# Mutating a minibinder against a blue copper protein

The target is a blue (type 1) copper domain-containing protein from Pseudomonadota.

Target sequence: MGGRPDGSKVWFDPYGLLIRPGQTVRWTNEDKSNSHTATAYAPEIYDHPRRIPDGAEPFDSDYLLPGETFEVTLDVPGVYDYYCIPHELSGMVGRIIVADPGQTDFTGYPEDGLDQVILDGFPPIAEILKQGSVRKEG

Starting binder sequence: GLPDNEVEVRLSNGMRVVVYSEGRSPNLPFKFRGRDREFDFSSFLDAVASPLWRSLSKRDKYKISLAYQELMRRLQ

Structure prediction before any mutation:
């Protein structure tokens, strides 16, 4: 997790990640000037649209201070969209694909109910499957 | 344009919180304060690190985060 001191630019890095079922993802807030969250798109969490697989548990790191970490282990194959609560409308979003070996049949979620800045922030599914890890700008 | 440099939210504990920006410099952190009591934090991070933040419900934290996002949108 990163950002500028005035909050004008904030990000997950990588913001696209390919993992296998049962792998653990760790977020570390390395942004010394901001607090961030890693929060799944789910109706159970602030009435957001469901953008995680059916049967998957939604996750929410709560507000992480600089240096704090949050981990989740994801077992259900599918696409997991997530965001930073205070920075969602700044486009601070991310995507994890949990895939069995050789699995490539993933589809995106309906886009209704989300602002374009959010939708534009997600890395394409194909990019994640191709690269395994997608980072914003070199 | 007529954007306010302040956004007010009312919390479930009866507190009113005003999120505001000082001046127009993009390099300054955002601040917010309670309308009935002064909690003048120099940044969102300082607010989150405070004992006040620890006392808030998740919903009230979310309300403040929405106000912060609205102010950020107005300043960009």
């Amino acid at each position: 997790m990163g950002g500028r001191p005035d909050g004008s630019k904030v990000w997950f890095d990588p913001y696209g990640l390919l993992i296998r079922p049962g792998q653990t993802v760790r977020w570390t807030n390395e942004d010394k000037s901001n607090s961030h969250t890693a929060t799944a798109y789910a109706p159970e969490i602030y009435d957001h649209p469901r953008r995680i697989p059916d049967g998957a548990e939604p996750f929410d790191s709560d507000y992480l201070l600089p240096g704090e970490t949050f981990e989740v282990t994801l077992d259900v194959p599918g696409v997991y969209d997530y965001y930073c609560i205070p920075h969602e409308l700044s486009g601070m979003v991310g995507r994890i694909i949990v895939a069995d070996p050789g699995q490539t049949d993933f589809t995106g979620y309906p886009e209704d109910g989300l602002d374009q800045v959010i939708l534009d922030g997600f890395p394409p599914i194909a990019e994640i499957l191709k690269q395994g890890s997608v980072r914003k700008e070199g | 344009g007529l954007p306010d440099n302040e956004v007010e939210v009312r919390l479930s504990n009866g507190m009113r919180v005003v999120v505001y920006s000082e001046g127009r410099s993009p390099n300054l952190p955002f601040k917010f304060r309670g309308r009935d009591r002064e909690f003048d934090f120099s940044s969102f991070l300082d607010a989150v690190a405070s004992p006040l933040w620890r006392s808030l419900s998740k919903r009230d934290k979310y309300k403040i985060s929405l106000a912060y996002q609205e102010l950020m949108r107005r300043l960009q």

All structures and outcomes here are computed predictions, untested by experiment.

## 1. Positions 45, 58 and 72

Each mutant is built on the best binder so far, called the template. The first carries L to T at position 45, K to Q at 58 and M to D at 72. L45 rests against the target's S33, N34, S35 and P66, K58 hydrogen-bonds to its Y46 backbone, and M72 grazes its G7.

If you make these mutations, predicted binding goes down. No reliable binding arrangement emerges. Losing hydrophobic surface at 45 and 72 may contribute.

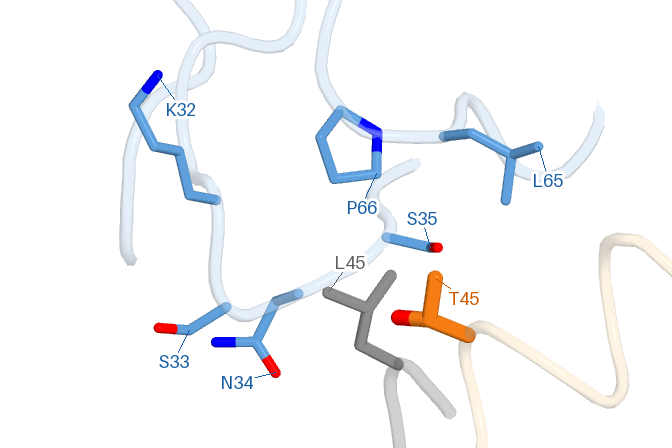
L to T at position 45 near target S33, N34, S35 and P66, with the old side chain gray, the new one orange and the target blue. The close-ups each come from a single predicted structure, whose polar contacts are dashed; the text goes by what most predictions agree on, which may be fewer bonds.

## 2. Positions 28 and 69

This mutant has L to I at position 28, a loop site with no steady contact, and Q to N at 69. In helix 3, Q69 hydrogen-bonds to the target backbone at I85, E88 and L89.

Against the template, predicted binding is equivalent, so the template stays. The shorter N69 still reaches target I85 and L89 but misses E88. Elsewhere, binder K58 loses its hydrogen bond and K61 its salt bridge, at no evident cost.

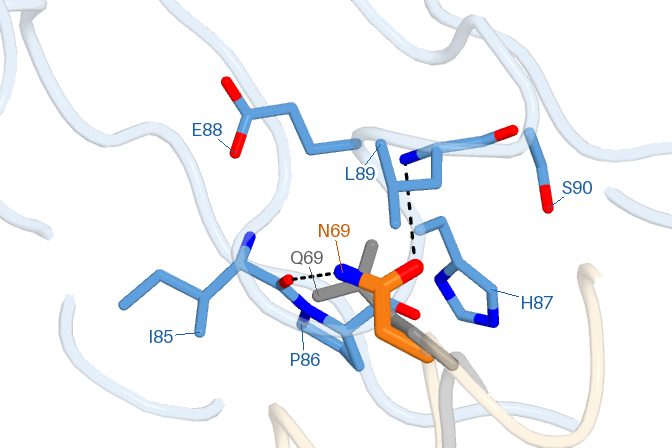
Q to N at position 69, beside target I85 through S90.

## 3. Positions 44 and 65

Next come F to Q at position 44 and S to I at 65. F44, in helix 1, lies against target Y63 and P86. S65, in helix 3, touches the same P86 and hydrogen-bonds to Y63.

The bottom line is poorer predicted binding, with no dependable placement on the target. Glutamine may cover those two rings poorly, and branched isoleucine may crowd them.

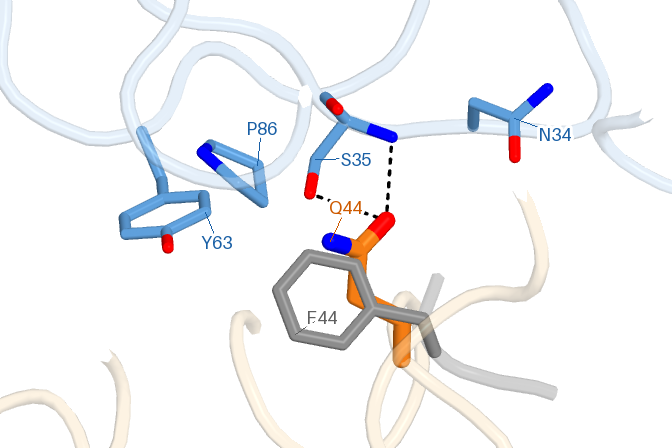
F to Q at position 44, near target S35, Y63 and P86.

## 4. Positions 45, 61 and 72

Here we have L to F at position 45, K to R at 61 and M to F at 72. L45 meets the target's S33–S35 loop and P66, and M72 brushes its G7. K61 forms a salt bridge with target D62 and contacts both the side chain and backbone of Y63.

With these mutations, predicted binding goes down. The complex is too uncertain to read contacts from. All three side chains grow, so crowding is plausible.

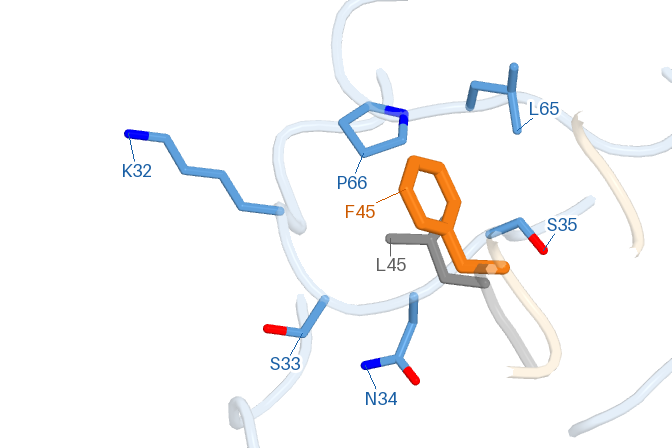
L to F at position 45, near target S33–S35, L65 and P66.

## 5. Positions 28, 61 and 65

The mutations are L to W at position 28, K to W at 61 and S to Y at 65. L28 has no regular partner, while K61 and S65 both engage target Y63, and K61 pairs with target D62.

Compared with the template, predicted binding is far weaker, and no convincing complex forms. Tryptophan cannot supply the salt bridge, and two new aromatic side chains probably overfill the space around target Y63.

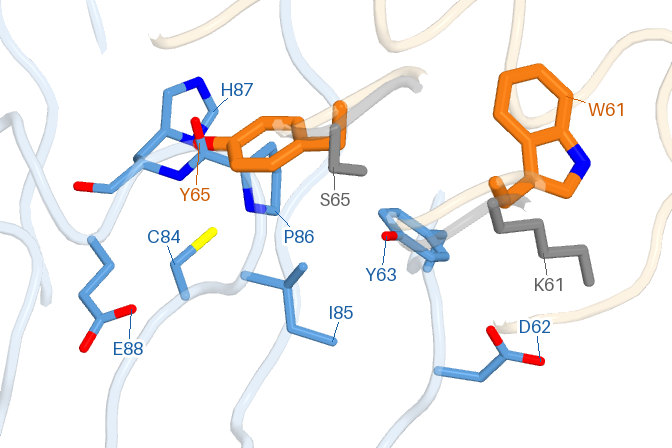
S to Y at position 65 and K to W at 61, laid onto the template's pose near target D62, Y63 and P86.

## 6. Positions 64, 65 and 72

Helix 3 receives I to V at position 64, S to A at 65 and M to L at 72. I64 makes no steady contact, S65 hydrogen-bonds to target Y63, and M72 only skims target G7.

The result is improved predicted binding, and this becomes the template. A65 nestles against target Y63 and P86, L72 settles on G7, and binder F44 now reaches S35. Hydrogen bonds from binder K61 to Y63 and from Q69 to I85 also disappear. Close nonpolar fit may outweigh the lost bonds, though no single mutation can take the credit.

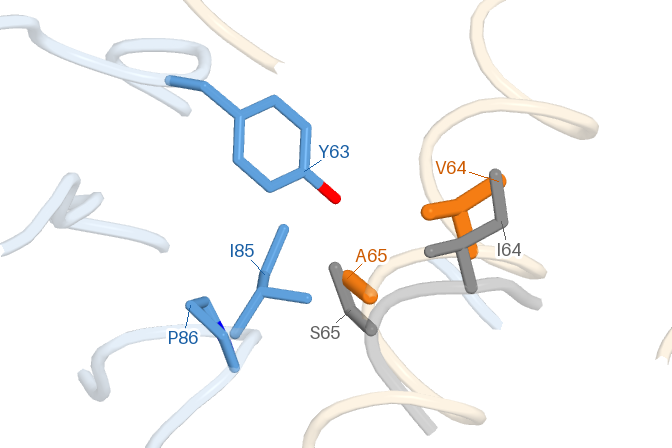
S to A at position 65 and I to V at 64, with target Y63, I85 and P86.

## 7. Positions 3, 26 and 73

This mutant combines P to G at position 3, P to K at 26 and R to Q at 73. P3 has no lasting contact, the loop residue P26 leans on target D6, and R73 just reaches target L89.

If you make these mutations, predicted binding goes up, so all three are kept. Q73 lies more fully against target L89, which may help. K26 still touches target D6; the opposite charges could be favorable, although no salt bridge appears.

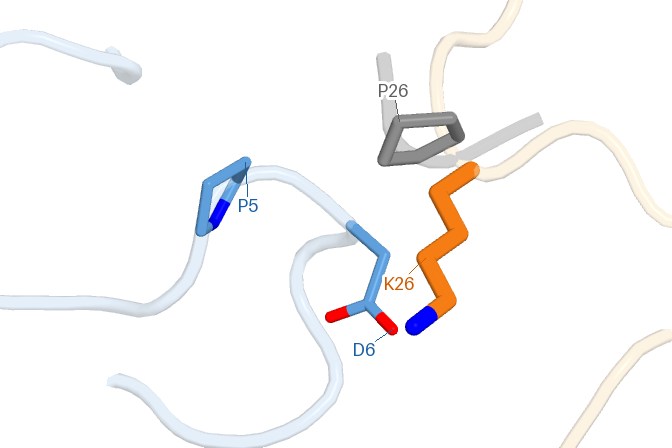
P to K at position 26, beside target P5 and D6.

## 8. Positions 58, 68 and 72

Now come K to S at position 58, Y to S at 68 and L to I at 72. In this template, K58 forms a salt bridge with target D60, Y68 covers its P86 and H87, and L72 lightly touches its D6, G7 and H87.

Relative to the template, predicted binding is much weaker. S58 trades the salt bridge for a hydrogen bond to the target's Y46 backbone. S68 and I72 make no steady contact, and binder A49 leaves target L65. Removing the broad tyrosine ring is a likely part of the cost.

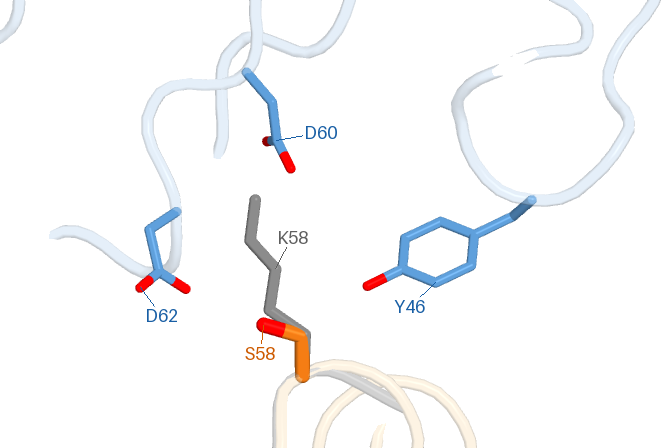
K to S at position 58, near target Y46, D60 and D62.

## 9. Positions 54 and 63

The mutations are R to K at position 54, in helix 2, and K to R at 63, in helix 3. Neither original residue consistently touches the target.

The bottom line is essentially unaffected predicted binding, and the template stays. The replacements keep their positive charge and gain no contacts, which probably explains the indifference.

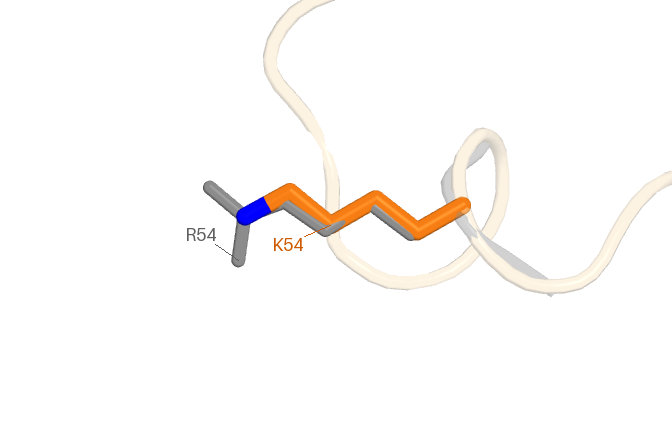
R to K at position 54, with no target residue close enough to draw.

## 10. Positions 42, 65 and 72

This mutant has S to D at position 42, A to S at 65 and L to M at 72. S42 has no steady partner, A65 sits against target Y63 and P86, and L72 grazes target D6, G7 and H87.

Make these mutations and predicted binding goes down. S65 regains its hydrogen bond to target Y63, as does binder Q69 to I85. M72 rests on target H87, while binder K26 leaves D6. Two mutations undo parts of mutant 6, supporting alanine and leucine as a pair, though D42 could also matter. Extra hydrogen bonds need not help, since polar groups must give up water to form them.

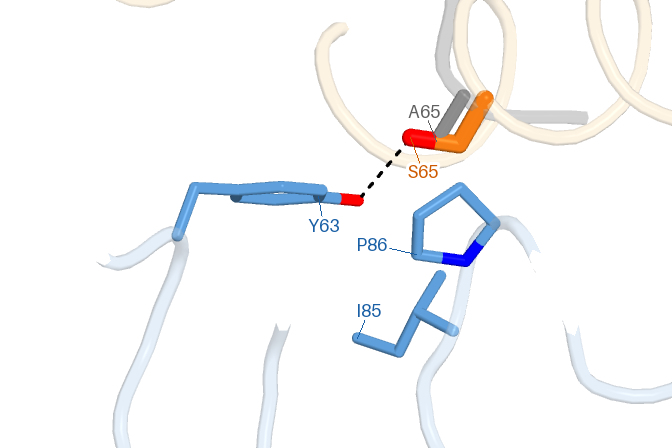
A to S at position 65, with target Y63, I85 and P86.

## 11. Positions 58 and 69

Next are K to Y at position 58 and Q to W at 69. K58 pairs with target D60. Q69 lies across target P86 and L89 and hydrogen-bonds to the backbone of E88 and L89.

Set against the template, predicted binding is far weaker, with no trustworthy docked structure. Tryptophan probably cannot reproduce the fit of a slim amide against that backbone, and tyrosine removes a complementary charge.

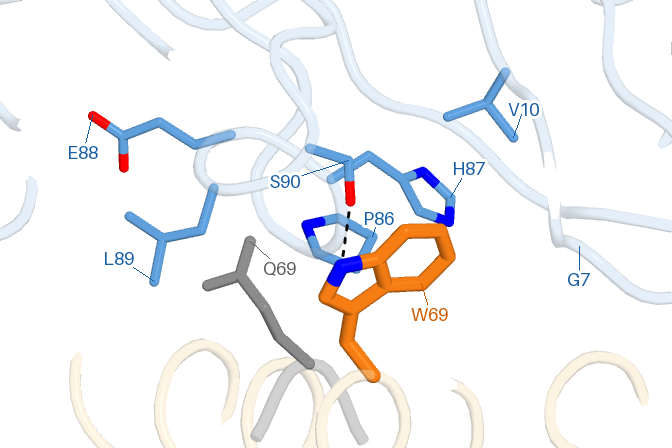
Q to W at position 69, near target G7 and P86 through S90.

## 12. Positions 65, 72 and 73

Here the mutations are A to L at position 65, L to M at 72 and Q to R at 73. A65 contacts target Y63 and P86, L72 skims its D6, G7 and H87, and Q73 rests on its L89.

The outcome is much poorer predicted binding, without a well-defined complex. The starting binder accommodates both M72 and R73, so suspicion falls on L65. Like isoleucine and tyrosine earlier, it is probably too large.

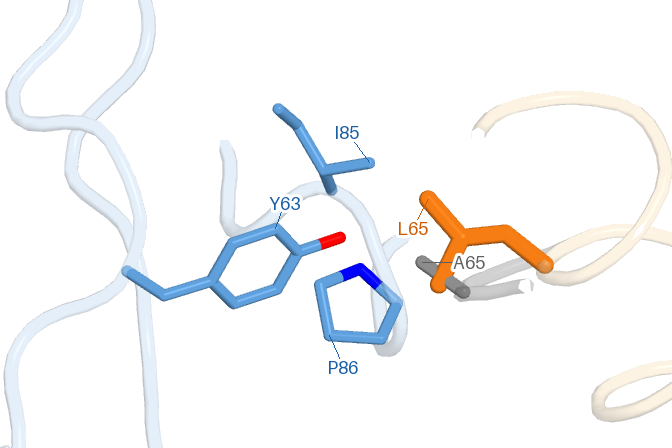
A to L at position 65, with target Y63, I85 and P86.

## 13. Positions 62 and 72

This mutant carries Y to F at position 62 and L to H at 72. Binder Y62 lies against target Y46 and I85, and L72 brushes target D6, G7 and H87.

If you make this pair, predicted binding goes down. F62 keeps both partners, while H72 and binder Q73 gain hydrogen bonds to the target backbone at G7 and L89, respectively. These contacts do not explain the decline.

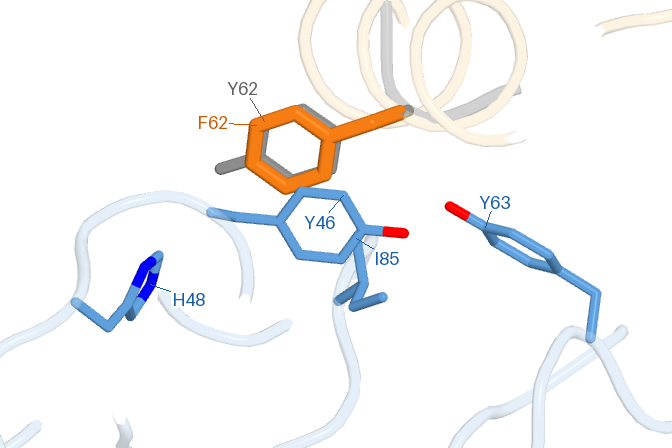
Y to F at position 62, near target Y46, H48, Y63 and I85.

## 14. Positions 45, 49 and 58

The mutations are L to F at position 45, A to S at 49 and K to Q at 58. L45 touches target S33, N34, S35 and P66, A49 meets its L65, and K58 pairs with its D60.

Against the template, predicted binding is weaker. F45 exchanges target S35 for L65, which S49 now hardly reaches. Q58 loses the salt bridge and bonds to the target's Y46 backbone, and binder Q73 bonds to that of L89. Helix 1 may fit less snugly, or the lost charge may matter.

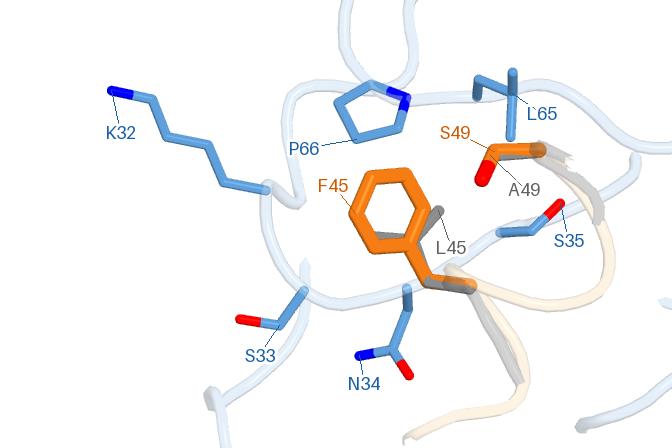
L to F at position 45 and A to S at 49, near target S33–S35, L65 and P66.

## 15. Positions 49 and 62

Now A to K at position 49 accompanies Y to F at 62. A49 touches target L65, and Y62 touches target Y46 and I85.

The bottom line is poorer predicted binding. Both replacements keep the same partners, leaving the cause unclear. F62 also appears in mutant 13, hinting that the tyrosine hydroxyl is useful, but it is never tested alone.

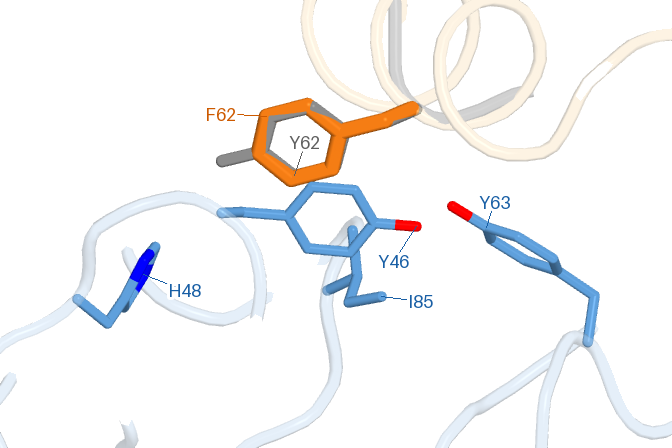
Y to F at position 62, with target Y46, H48, Y63 and I85.

## 16. Positions 21 and 66

This mutant has S to K at position 21, in a loop, and L to M at 66, in helix 3. Neither original residue holds a steady contact.

With these mutations, predicted binding goes up, making this the template. K21 gains no partner, but M66 reaches target I85. Methionine's longer, flexible side chain plausibly extends the hydrophobic interface, although a contribution from K21 cannot be excluded.

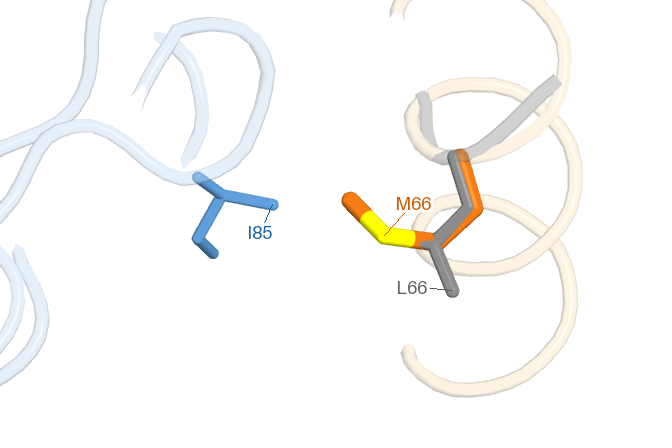
L to M at position 66, beside target I85.

## 17. Positions 27, 42 and 63

The mutations are N to F at position 27, S to K at 42 and K to R at 63. None of these binder residues regularly touches the target.

Compared with the template, predicted binding is equivalent, and the mutations are not kept. Only F27 finds a partner, target P5, and that contact may be too peripheral to matter.

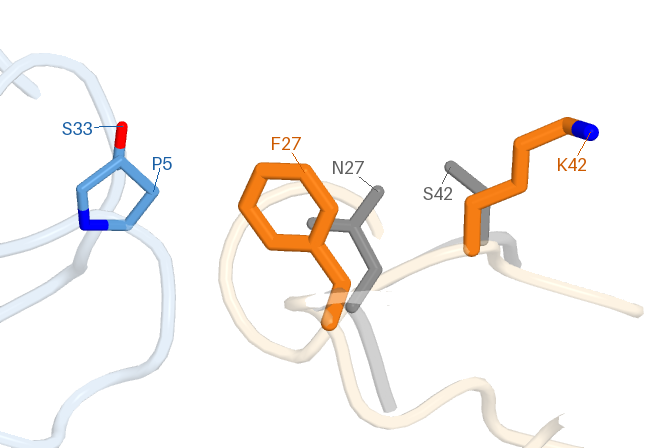
N to F at position 27 and S to K at 42, with target P5 and S33.

## The best design

Mutant 16, which also inherits the mutations of mutants 6 and 7, is the overall best. Its modelled interface is confident, and its predicted binding is far better than the starting binder's.

Final binder sequence: GLGDNEVEVRLSNGMRVVVYKEGRSKNLPFKFRGRDREFDFSSFLDAVASPLWRSLSKRDKYKVAMAYQELLQRLQ

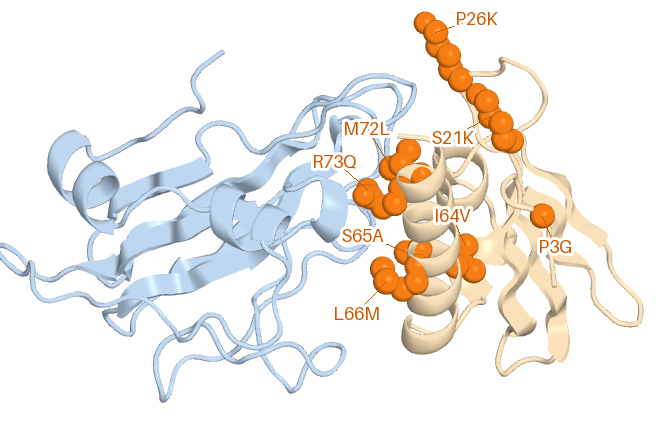
The final complex, with the target pale blue, the binder pale orange and side chains that differ from the start as orange spheres.

## What this target wants

The predictions favor nonpolar packing around target Y63, I85 and P86. The binder supplies aromatic rings at F44, Y62 and Y68, with W53 also on Y63 and a flexible M66 on I85. Position 65 appears to need a very small side chain, preferably alanine. Binder L45, V48 and A49 cover the target's S33–S35 loop, L65 and P66.

The favored polar contacts are specific: binder K61 opposite target D62, and an amide at 69 against the target backbone around L89, where glutamine is kept and asparagine tolerated. At the edge, binder L72 meets target G7, and Q73 meets L89 and hydrogen-bonds to S90. Lysine at 58 is worth keeping, although its contact with the target comes and goes.

The predictions argue against bulk at 65, tryptophan at 61 or 69, polar replacements for F44, L45, A49 or Y68, phenylalanine at 45 or 62, and trading nonpolar fit for extra hydrogen bonds. Because the mutations always come in groups, each of these single-position preferences is an inference.